# Fitting a helical minibinder to a PaaI family thioesterase

This site poses a problem of mixed chemistry. A helix near the target's N-terminus carries leucines among polar and charged side chains, with a proline- and serine-containing loop and a stretch of strand nearby. A binder has to cover the greasy parts without stripping water from polar groups that it cannot pair with.

The target was a PaaI family thioesterase from Alphaproteobacteria: MQPVHRSVPSKLLKLQHELERPPYNLWLGAKAVSLDETRRTVAISLGFRAELGYHPEEDIFHGGVLAALADIAGYASVAIWSTASTPTISLNVDYLAPARGPELIARASVRRLGRSISRSDIEILANEKLVALARGSFSMQER

The starting design was a 63-residue minibinder with two helices: NEEEIEELERQLRELIAEYQRLVDEKAASDDGEEIAELEARIEAVEAEFEEVHNEYMRKKREQ

A model of the two together, with the target as the first chain:
Amino acid sequence: MQPVHRSVPSKLLKLQHELERPPYNLWLGAKAVSLDETRRTVAISLGFRAELGYHPEEDIFHGGVLAALADIAGYASVAIWSTASTPTISLNVDYLAPARGPELIARASVRRLGRSISRSDIEILANEKLVALARGSFSMQER
Amino acid sequence: NEEEIEELERQLRELIAEYQRLVDEKAASDDGEEIAELEARIEAVEAEFEEVHNEYMRKKREQ
């Protein structure tokens, strides 16, 4: 029998770990949904709760929460392919529409995995509607 | 159904905790044989997490 072709586990656990490792991320509560290793795309979800709200009577996510979700999706999307630490250098967020609950989906697509700097684009959807676009640059710091 | 989802969530949390312990042990080790053993255990936990996560997502869609 030739050597067994071992299926490498997907990076899904590593993604979920990044969503929980920093205390802020654990508090925020984003969850890994899926990843596409060929396209280097990840999807994470975030459920609405009152502490994340902007509006006193409507389930609308605060804009700061969208920025936090984009940041986390962005740096996690590059971190899972590397052993490097991936702190954010810059993040730009365009807010396009009110982000209504019950859930956000952030999709981060890696555009460049560089030796020193990586880039990812992030789309955030609420109810399958695009509510924010983001672009992030991340440092690739060897530990 | 809710009970099944809660049980799957518990399993996912346990797998994440085990993953963290193994990663910390690996980072603290200078022994190549120990590192290799920990890497194999990490891969096993990653595989189990994927299986449980897929079932969790399937159950959530049924809800």
């Amino acid at each position: 029998m030739q050597p067994v072709h071992r299926s490498v586990p997907s990076k899904l656990l590593k993604l979920q770990h990044e969503l929980e490792r920093p205390p802020y991320n654990l508090w925020l509560g984003a969850k890994a949904v899926s990843l596409d290793e060929t396209r280097r795309t990840v999807a994470i979800s975030l459920g609405f709760r009152a502490e994340l709200g902007y509006h006193p009577e409507e389930d609308i996510f605060h804009g700061g929460v969208l920025a936090a979700l984009a940041d986390i999706a962005g740096y996690a999307s590059v971190a899972i392919w590397s052993t490097a630490s991936t702190p954010t250098i810059s993040l730009n967020v365009d807010y396009l529409a009110p982000a209504r609950g019950p859930e956000l989906i952030a999709r981060a697509s890696v555009r460049r995995l560089g030796r020193s700097i990586s880039r990812s684009d992030i789309e955030i959807l609420a109810n399958e509607k695009l509510v924010a676009l983001a672009r992030g640059s991340f440092s690739m710091q060897e530990r | 159904n809710e009970e099944e989802i809660e049980e799957l969530e518990r399993q996912l949390r346990e797998l994440i905790a085990e993953y963290q312990r193994l990663v910390d042990e690996k980072a603290a080790s200078d022994d190549g044989e120990e590192i290799a053993e920990l890497e194999a255990r990490i891969e096993a936990v990653e595989a189990e997490f994927e299986e449980v996560h897929n079932e969790y997502m399937r159950k959530k869609r049924e809800q």

All structures and outcomes here came from a structure prediction model, and real binding may differ. The starting design, which had no confident placement on the target, served as the first lead. Each candidate was made from the current lead and compared with it, and mutations always refer to the binder.

## 1. Glu50Asp

Glu50Asp gave a poorer predicted binder than the starting design, and it was dropped. The mutation, in the second helix, kept the negative charge while shortening the side chain by one methylene. Neither version docked convincingly, so there were no reliable contacts to explain the difference.

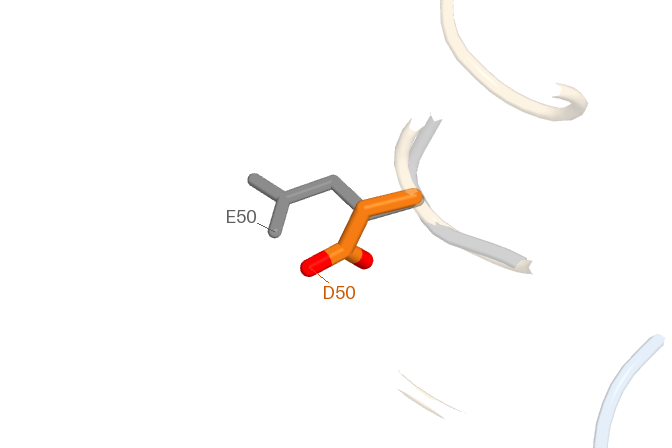
Glu50Asp, with the old binder laid onto the new pose and no target residue near enough to draw; close-ups show the old side chain in gray, the new one in orange and target residues in blue. Dashes in these pictures mark polar contacts in a single prediction; the text counts only contacts that most of the models share.

## 2. Glu46Met

With Glu46Met, the candidate scored below the starting design. One turn earlier on the second helix, this exchanged a carboxylate for a flexible, nonpolar side chain. The model still could not place the binder with confidence, which left the decline unexplained, and the starting design remained the lead.

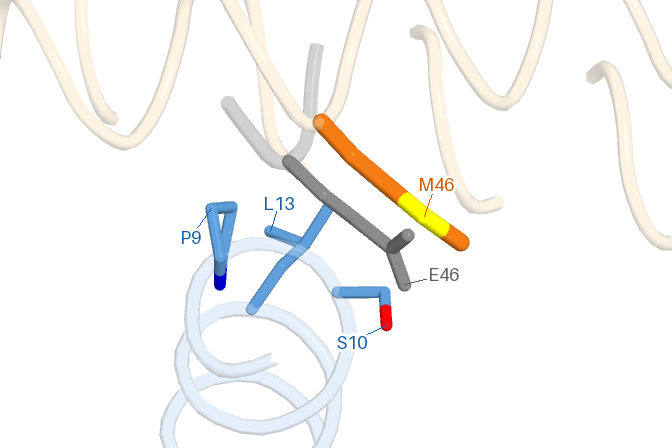
Glu46Met, shown with target Pro9, Ser10 and Leu13.

## 3. Gln20Ser

Gln20Ser produced a better predicted binder and became the current lead. The design now had a defined position on the target, with Ser20, in the first helix, just grazing the target's His17.

So light a contact seemed unlikely to explain the gain by itself. Possibly the longer glutamine had been in the way, and a small polar side chain let the two helices approach each other.

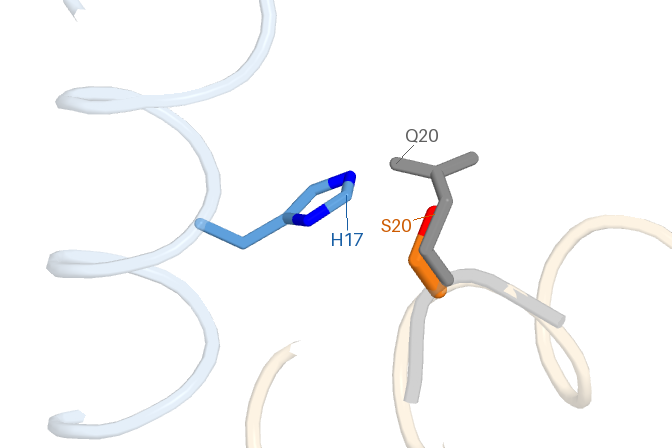
Gln20Ser beside target His17.

## 4. Tyr19Gly

Tyr19Gly scored far below the current lead and was discarded. In the lead, Tyr19 of the first helix lay against the target's Leu13, Lys14 and His17. With glycine there, the binder no longer had a dependable pose.

A tyrosine ring offers a broad face to a leucine, to the aliphatic stem of a lysine and to a histidine ring. Glycine removed that surface and also tends to destabilize helices, so both effects may have contributed.

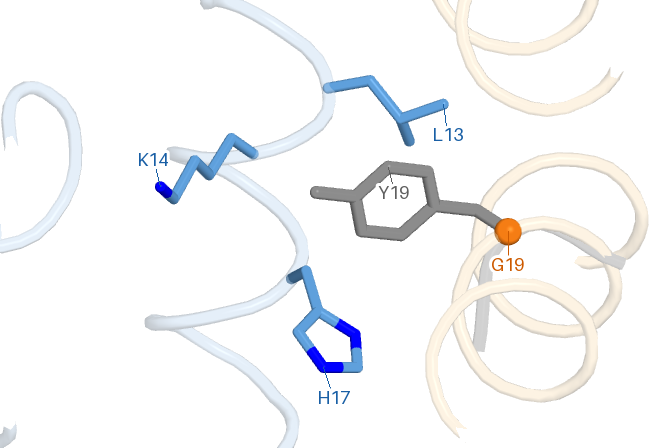
Tyr19Gly laid onto the earlier design's pose, with target Leu13, Lys14 and His17.

## 5. Ile16Val

The Ile16Val candidate scored above the current lead and replaced it. Ile16, one turn from Tyr19 in the first helix, had packed against the target's Leu13, Gln16 and Glu20. Valine kept those neighbors and also met the target's His17.

Both side chains are hydrophobic and beta-branched, but valine is one carbon smaller. Gaining a contact by shrinking suggested that the smaller residue let the helix settle more snugly.

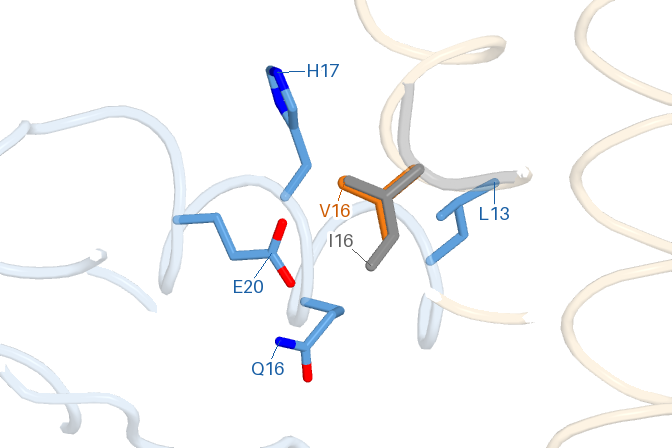
Ile16Val among target Leu13, Gln16, His17 and Glu20.

## 6. Ala47Asn

Ala47Asn scored about level with the current lead and was not kept. Ala47, in the second helix, had rested on the target's Pro9, whereas asparagine only brushed it. The binder's Glu50 also lost its hydrogen bond to the backbone of target Ser10.

A polar amide has little to offer a proline's hydrocarbon ring. The contacts did not explain why these losses left the outcome essentially unchanged.

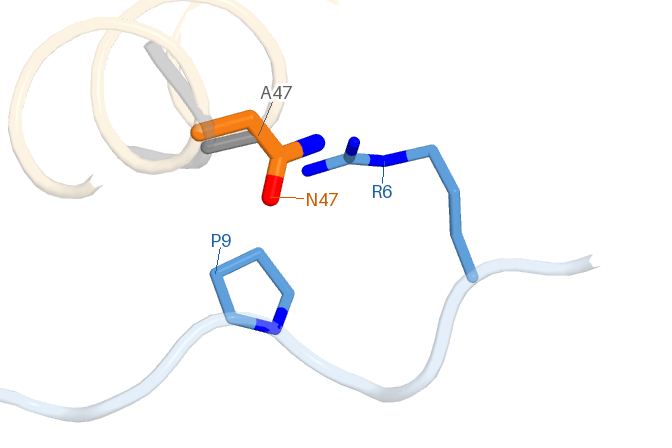
Ala47Asn near target Arg6 and Pro9.

## 7. Glu46Ile

Glu46Ile made a much poorer predicted binder, so the lead stayed as it was. Glu46 had packed against the target's Pro9 and Leu13, presumably through its methylenes. Isoleucine kept Leu13 but traded Pro9 for Ser10. Elsewhere, the binder's Val16 lost target Leu13, and its Glu43 lost target Pro9.

The disturbance thus reached both helices. Isoleucine carries its bulk close to the backbone, and it may have pushed the binder out of register where an unbranched chain could bend to fit. Hydrophobicity alone was evidently not enough.

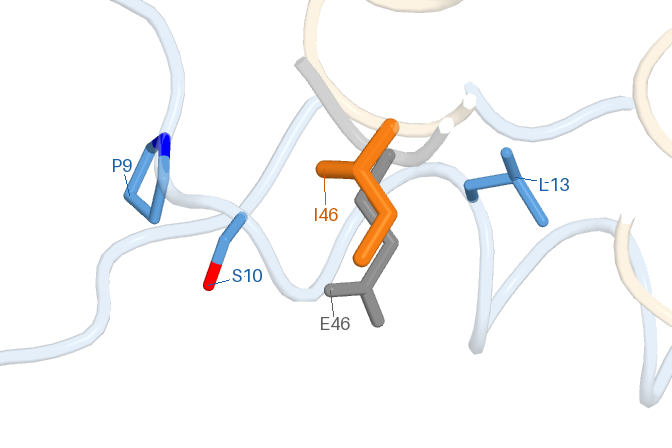
Glu46Ile with target Pro9, Ser10 and Leu13.

## 8. Val16Ile/Glu46Asp/Ala47Arg

Together, Val16Ile/Glu46Asp/Ala47Arg scored far below the current lead and were set aside. The model could no longer dock the binder confidently. In the lead, Val16 had sat against the target helix, Glu46 against target Pro9 and Leu13, and Ala47 against Pro9.

Returning to isoleucine undid an earlier gain, aspartate offered less hydrocarbon for packing, and arginine brought a large charged group to the proline. Any of these could have hurt, and their shares could not be separated.

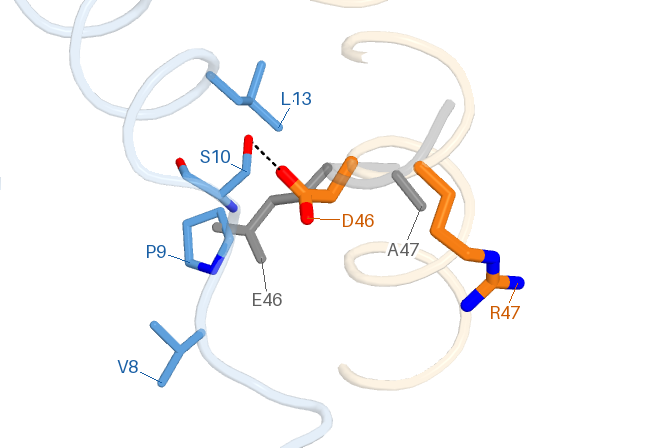
Glu46Asp and Ala47Arg, with target Val8, Pro9, Ser10 and Leu13.

## 9. Glu50Asp

Glu50Asp, made on the current lead, gave a better predicted binder and was carried forward. Glu50 had hydrogen-bonded to the backbone of target Ser10. Aspartate preserved that bond, added one to the serine's side chain and packed against the residue as well.

The shorter side chain apparently held its carboxylate at a good distance for both backbone and hydroxyl. The same mutation had hurt in the first candidate, which suggested that it paid off only once other changes had settled the binder in place.

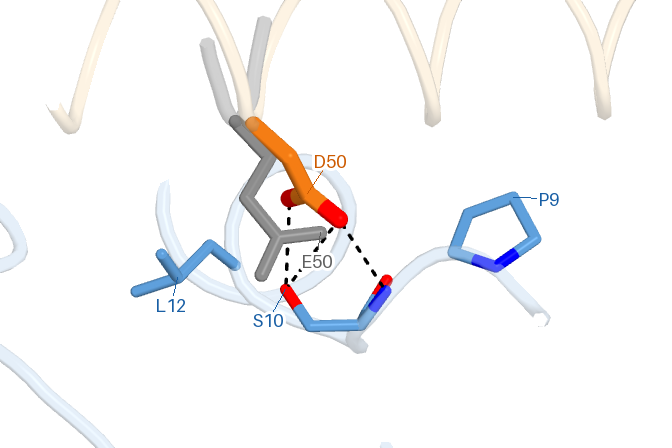
Glu50Asp alongside target Pro9, Ser10 and Leu12.

## 10. Glu9Arg/Tyr19Lys/Phe49Thr

The combination Glu9Arg/Tyr19Lys/Phe49Thr was a far poorer predicted binder than the current lead and went no further. No reliable pose remained. Before the change, the binder's Glu9, in the first helix, had formed a salt bridge with target Lys31. Tyr19 had covered target Leu13, Lys14 and His17, while Phe49, in the second helix, had covered target Leu12, Leu13 and Gln16.

The candidate reversed a paired charge and removed both aromatic rings from Leu13. Each was a plausible cause, but this result could not single one out.

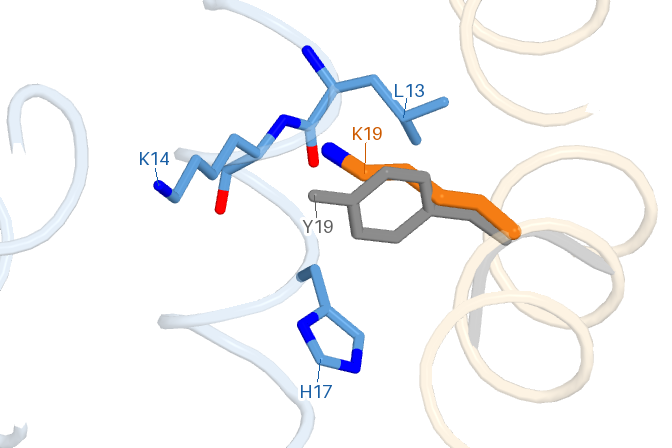
Tyr19Lys laid onto the earlier design's pose, with target Leu13, Lys14 and His17.

## 11. Phe49Leu

On its own, Phe49Leu scored far below the current lead and was rejected. Phenylalanine had spanned the target's Leu12, Leu13 and Gln16, and with leucine the binder's placement became uncertain.

Since leucine is hydrophobic and favors helices, the loss was probably one of size and shape. A broad, flat ring could bridge the neighboring target leucines in a way that a smaller branched chain apparently could not.

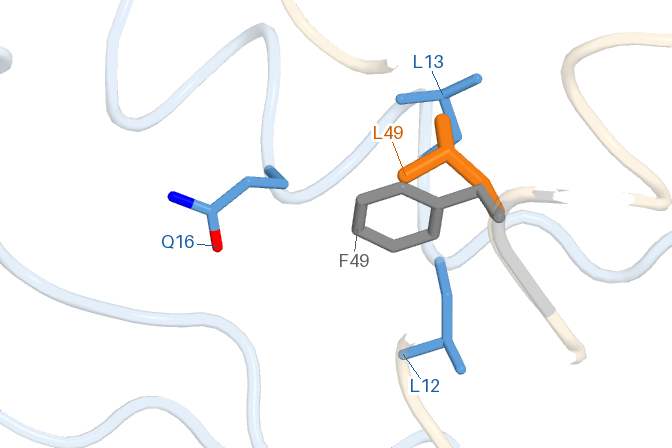
Phe49Leu laid onto the earlier design's pose, with target Leu12, Leu13 and Gln16.

## 12. Tyr19Lys

Tyr19Lys alone also yielded a much poorer predicted binder, leaving the lead unchanged. The packing against target Leu13, Lys14 and His17 gave way to a model with no trustworthy pose. This mutation was therefore sufficient for a collapse like that of candidate 10.

Unlike glycine, lysine suits a helix, so the missing ring was the simplest explanation for both results. A positive charge near target Lys14 may have added a penalty.

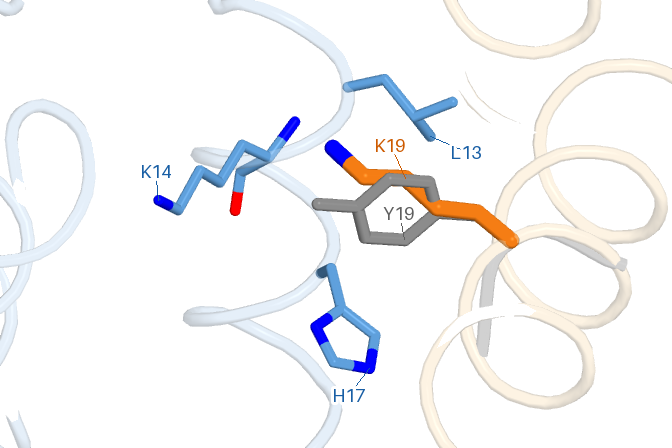
Tyr19Lys on the earlier design's pose, next to target Leu13, Lys14 and His17.

## 13. Glu46Met/Ala47Ile/Phe49Tyr

Glu46Met/Ala47Ile/Phe49Tyr scored above the current lead, and all three mutations were carried forward. Met46 packed against target Pro9 and Leu13, as glutamate had. Ile47 pressed against Pro9, which alanine had only skimmed in the lead. Tyr49 retained phenylalanine's contacts with target Leu12, Leu13 and Gln16, although the binder's Val16 lost touch with target His17.

Methionine offered unbranched reach without a charge, isoleucine added nonpolar surface, and tyrosine preserved the ring. These were reasonable sources of the gain, but the credit belonged to the set. Glu46Met had been tested alone only on the undocked starting design, where it hurt.

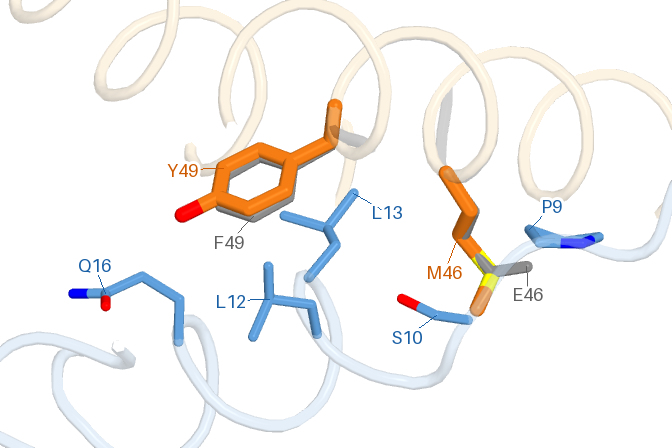
Phe49Tyr and Glu46Met, with target Pro9, Ser10, Leu12, Leu13 and Gln16.

## 14. Leu15Phe

Leu15Phe was neither a better nor a poorer predicted binder to any clear degree, and the lead kept its leucine. Both side chains at this first-helix position made only glancing contact with target Leu13. The position seemed too peripheral for a ring to find additional surface.

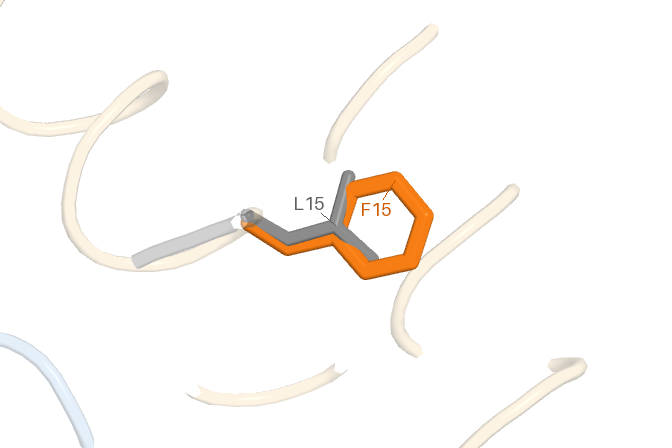
Leu15Phe, with no target residue close enough to be drawn.

## 15. Tyr19Trp/Glu43Arg/Tyr49Lys

With Tyr19Trp/Glu43Arg/Tyr49Lys, the candidate scored far below the current lead and was dropped. Confident docking was lost. In the lead, the tyrosines had lain along the target helix, sharing Leu13, and Glu43 of the second helix had packed against target Pro9.

Losing the ring at position 49 was a likely contributor, given the Phe49Leu result. Neither the bulkier tryptophan nor the charge reversal at position 43 was tested alone, so their effects stayed unknown.

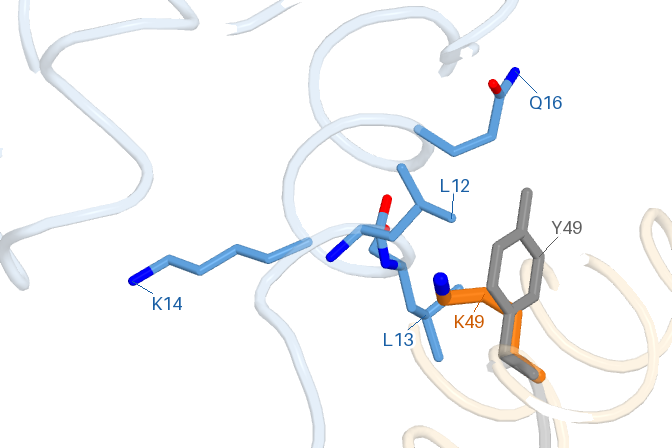
Tyr49Lys laid onto the earlier design's pose, with target Leu12, Leu13, Lys14 and Gln16.

## 16. Tyr56Phe

Tyr56Phe scored roughly the same as the current lead and was not adopted. Neither residue, late in the second helix, held a consistent contact with the target. Removing the hydroxyl presumably mattered little because it had no steady partner across the interface.

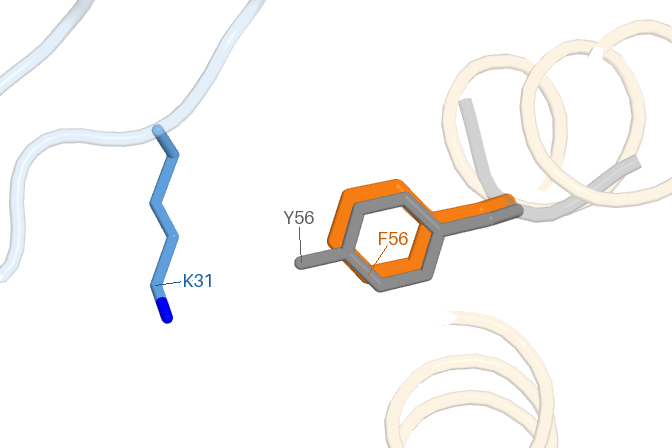
Tyr56Phe near target Lys31.

## What the predictions favor at this site

The best design was candidate 13, a far better predicted binder than the start, with a confidently modelled interface. It carried Ile16Val/Gln20Ser/Glu46Met/Ala47Ile/Phe49Tyr/Glu50Asp.

Its sequence was: NEEEIEELERQLRELVAEYSRLVDEKAASDDGEEIAELEARIEAVMIEYDEVHNEYMRKKREQ

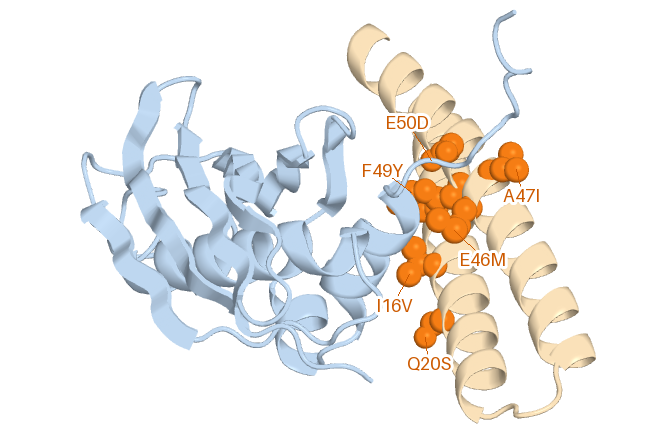
The final complex, with the target in pale blue, the binder in pale orange and side chains that differ from the start as orange spheres.

The predictions favored an aromatic ring from each binder helix around target Leu13: tyrosine at position 19, and phenylalanine or tyrosine at 49. Beside Tyr19 they preferred modest side chains, with Val16 against the target helix and Ser20, which in the final model hydrogen-bonded to target His17.

At the target's loop, Glu43, Met46 and Ile47 covered Pro9, while the short carboxylate of Asp50 paired with Ser10. The binder's His53, never varied, packed against target Leu12 and Val33 and hydrogen-bonded to the backbone of target Ala32. Binder positions 15 and 56 showed little preference in the substitutions tried.

The models argued against giving up either ring, even for leucine at position 49, and against beta-branched isoleucine at position 46. Overall, they favored broad rings over the target's leucines, closely sized neighbors, and short polar side chains where hydrogen-bond partners were within reach.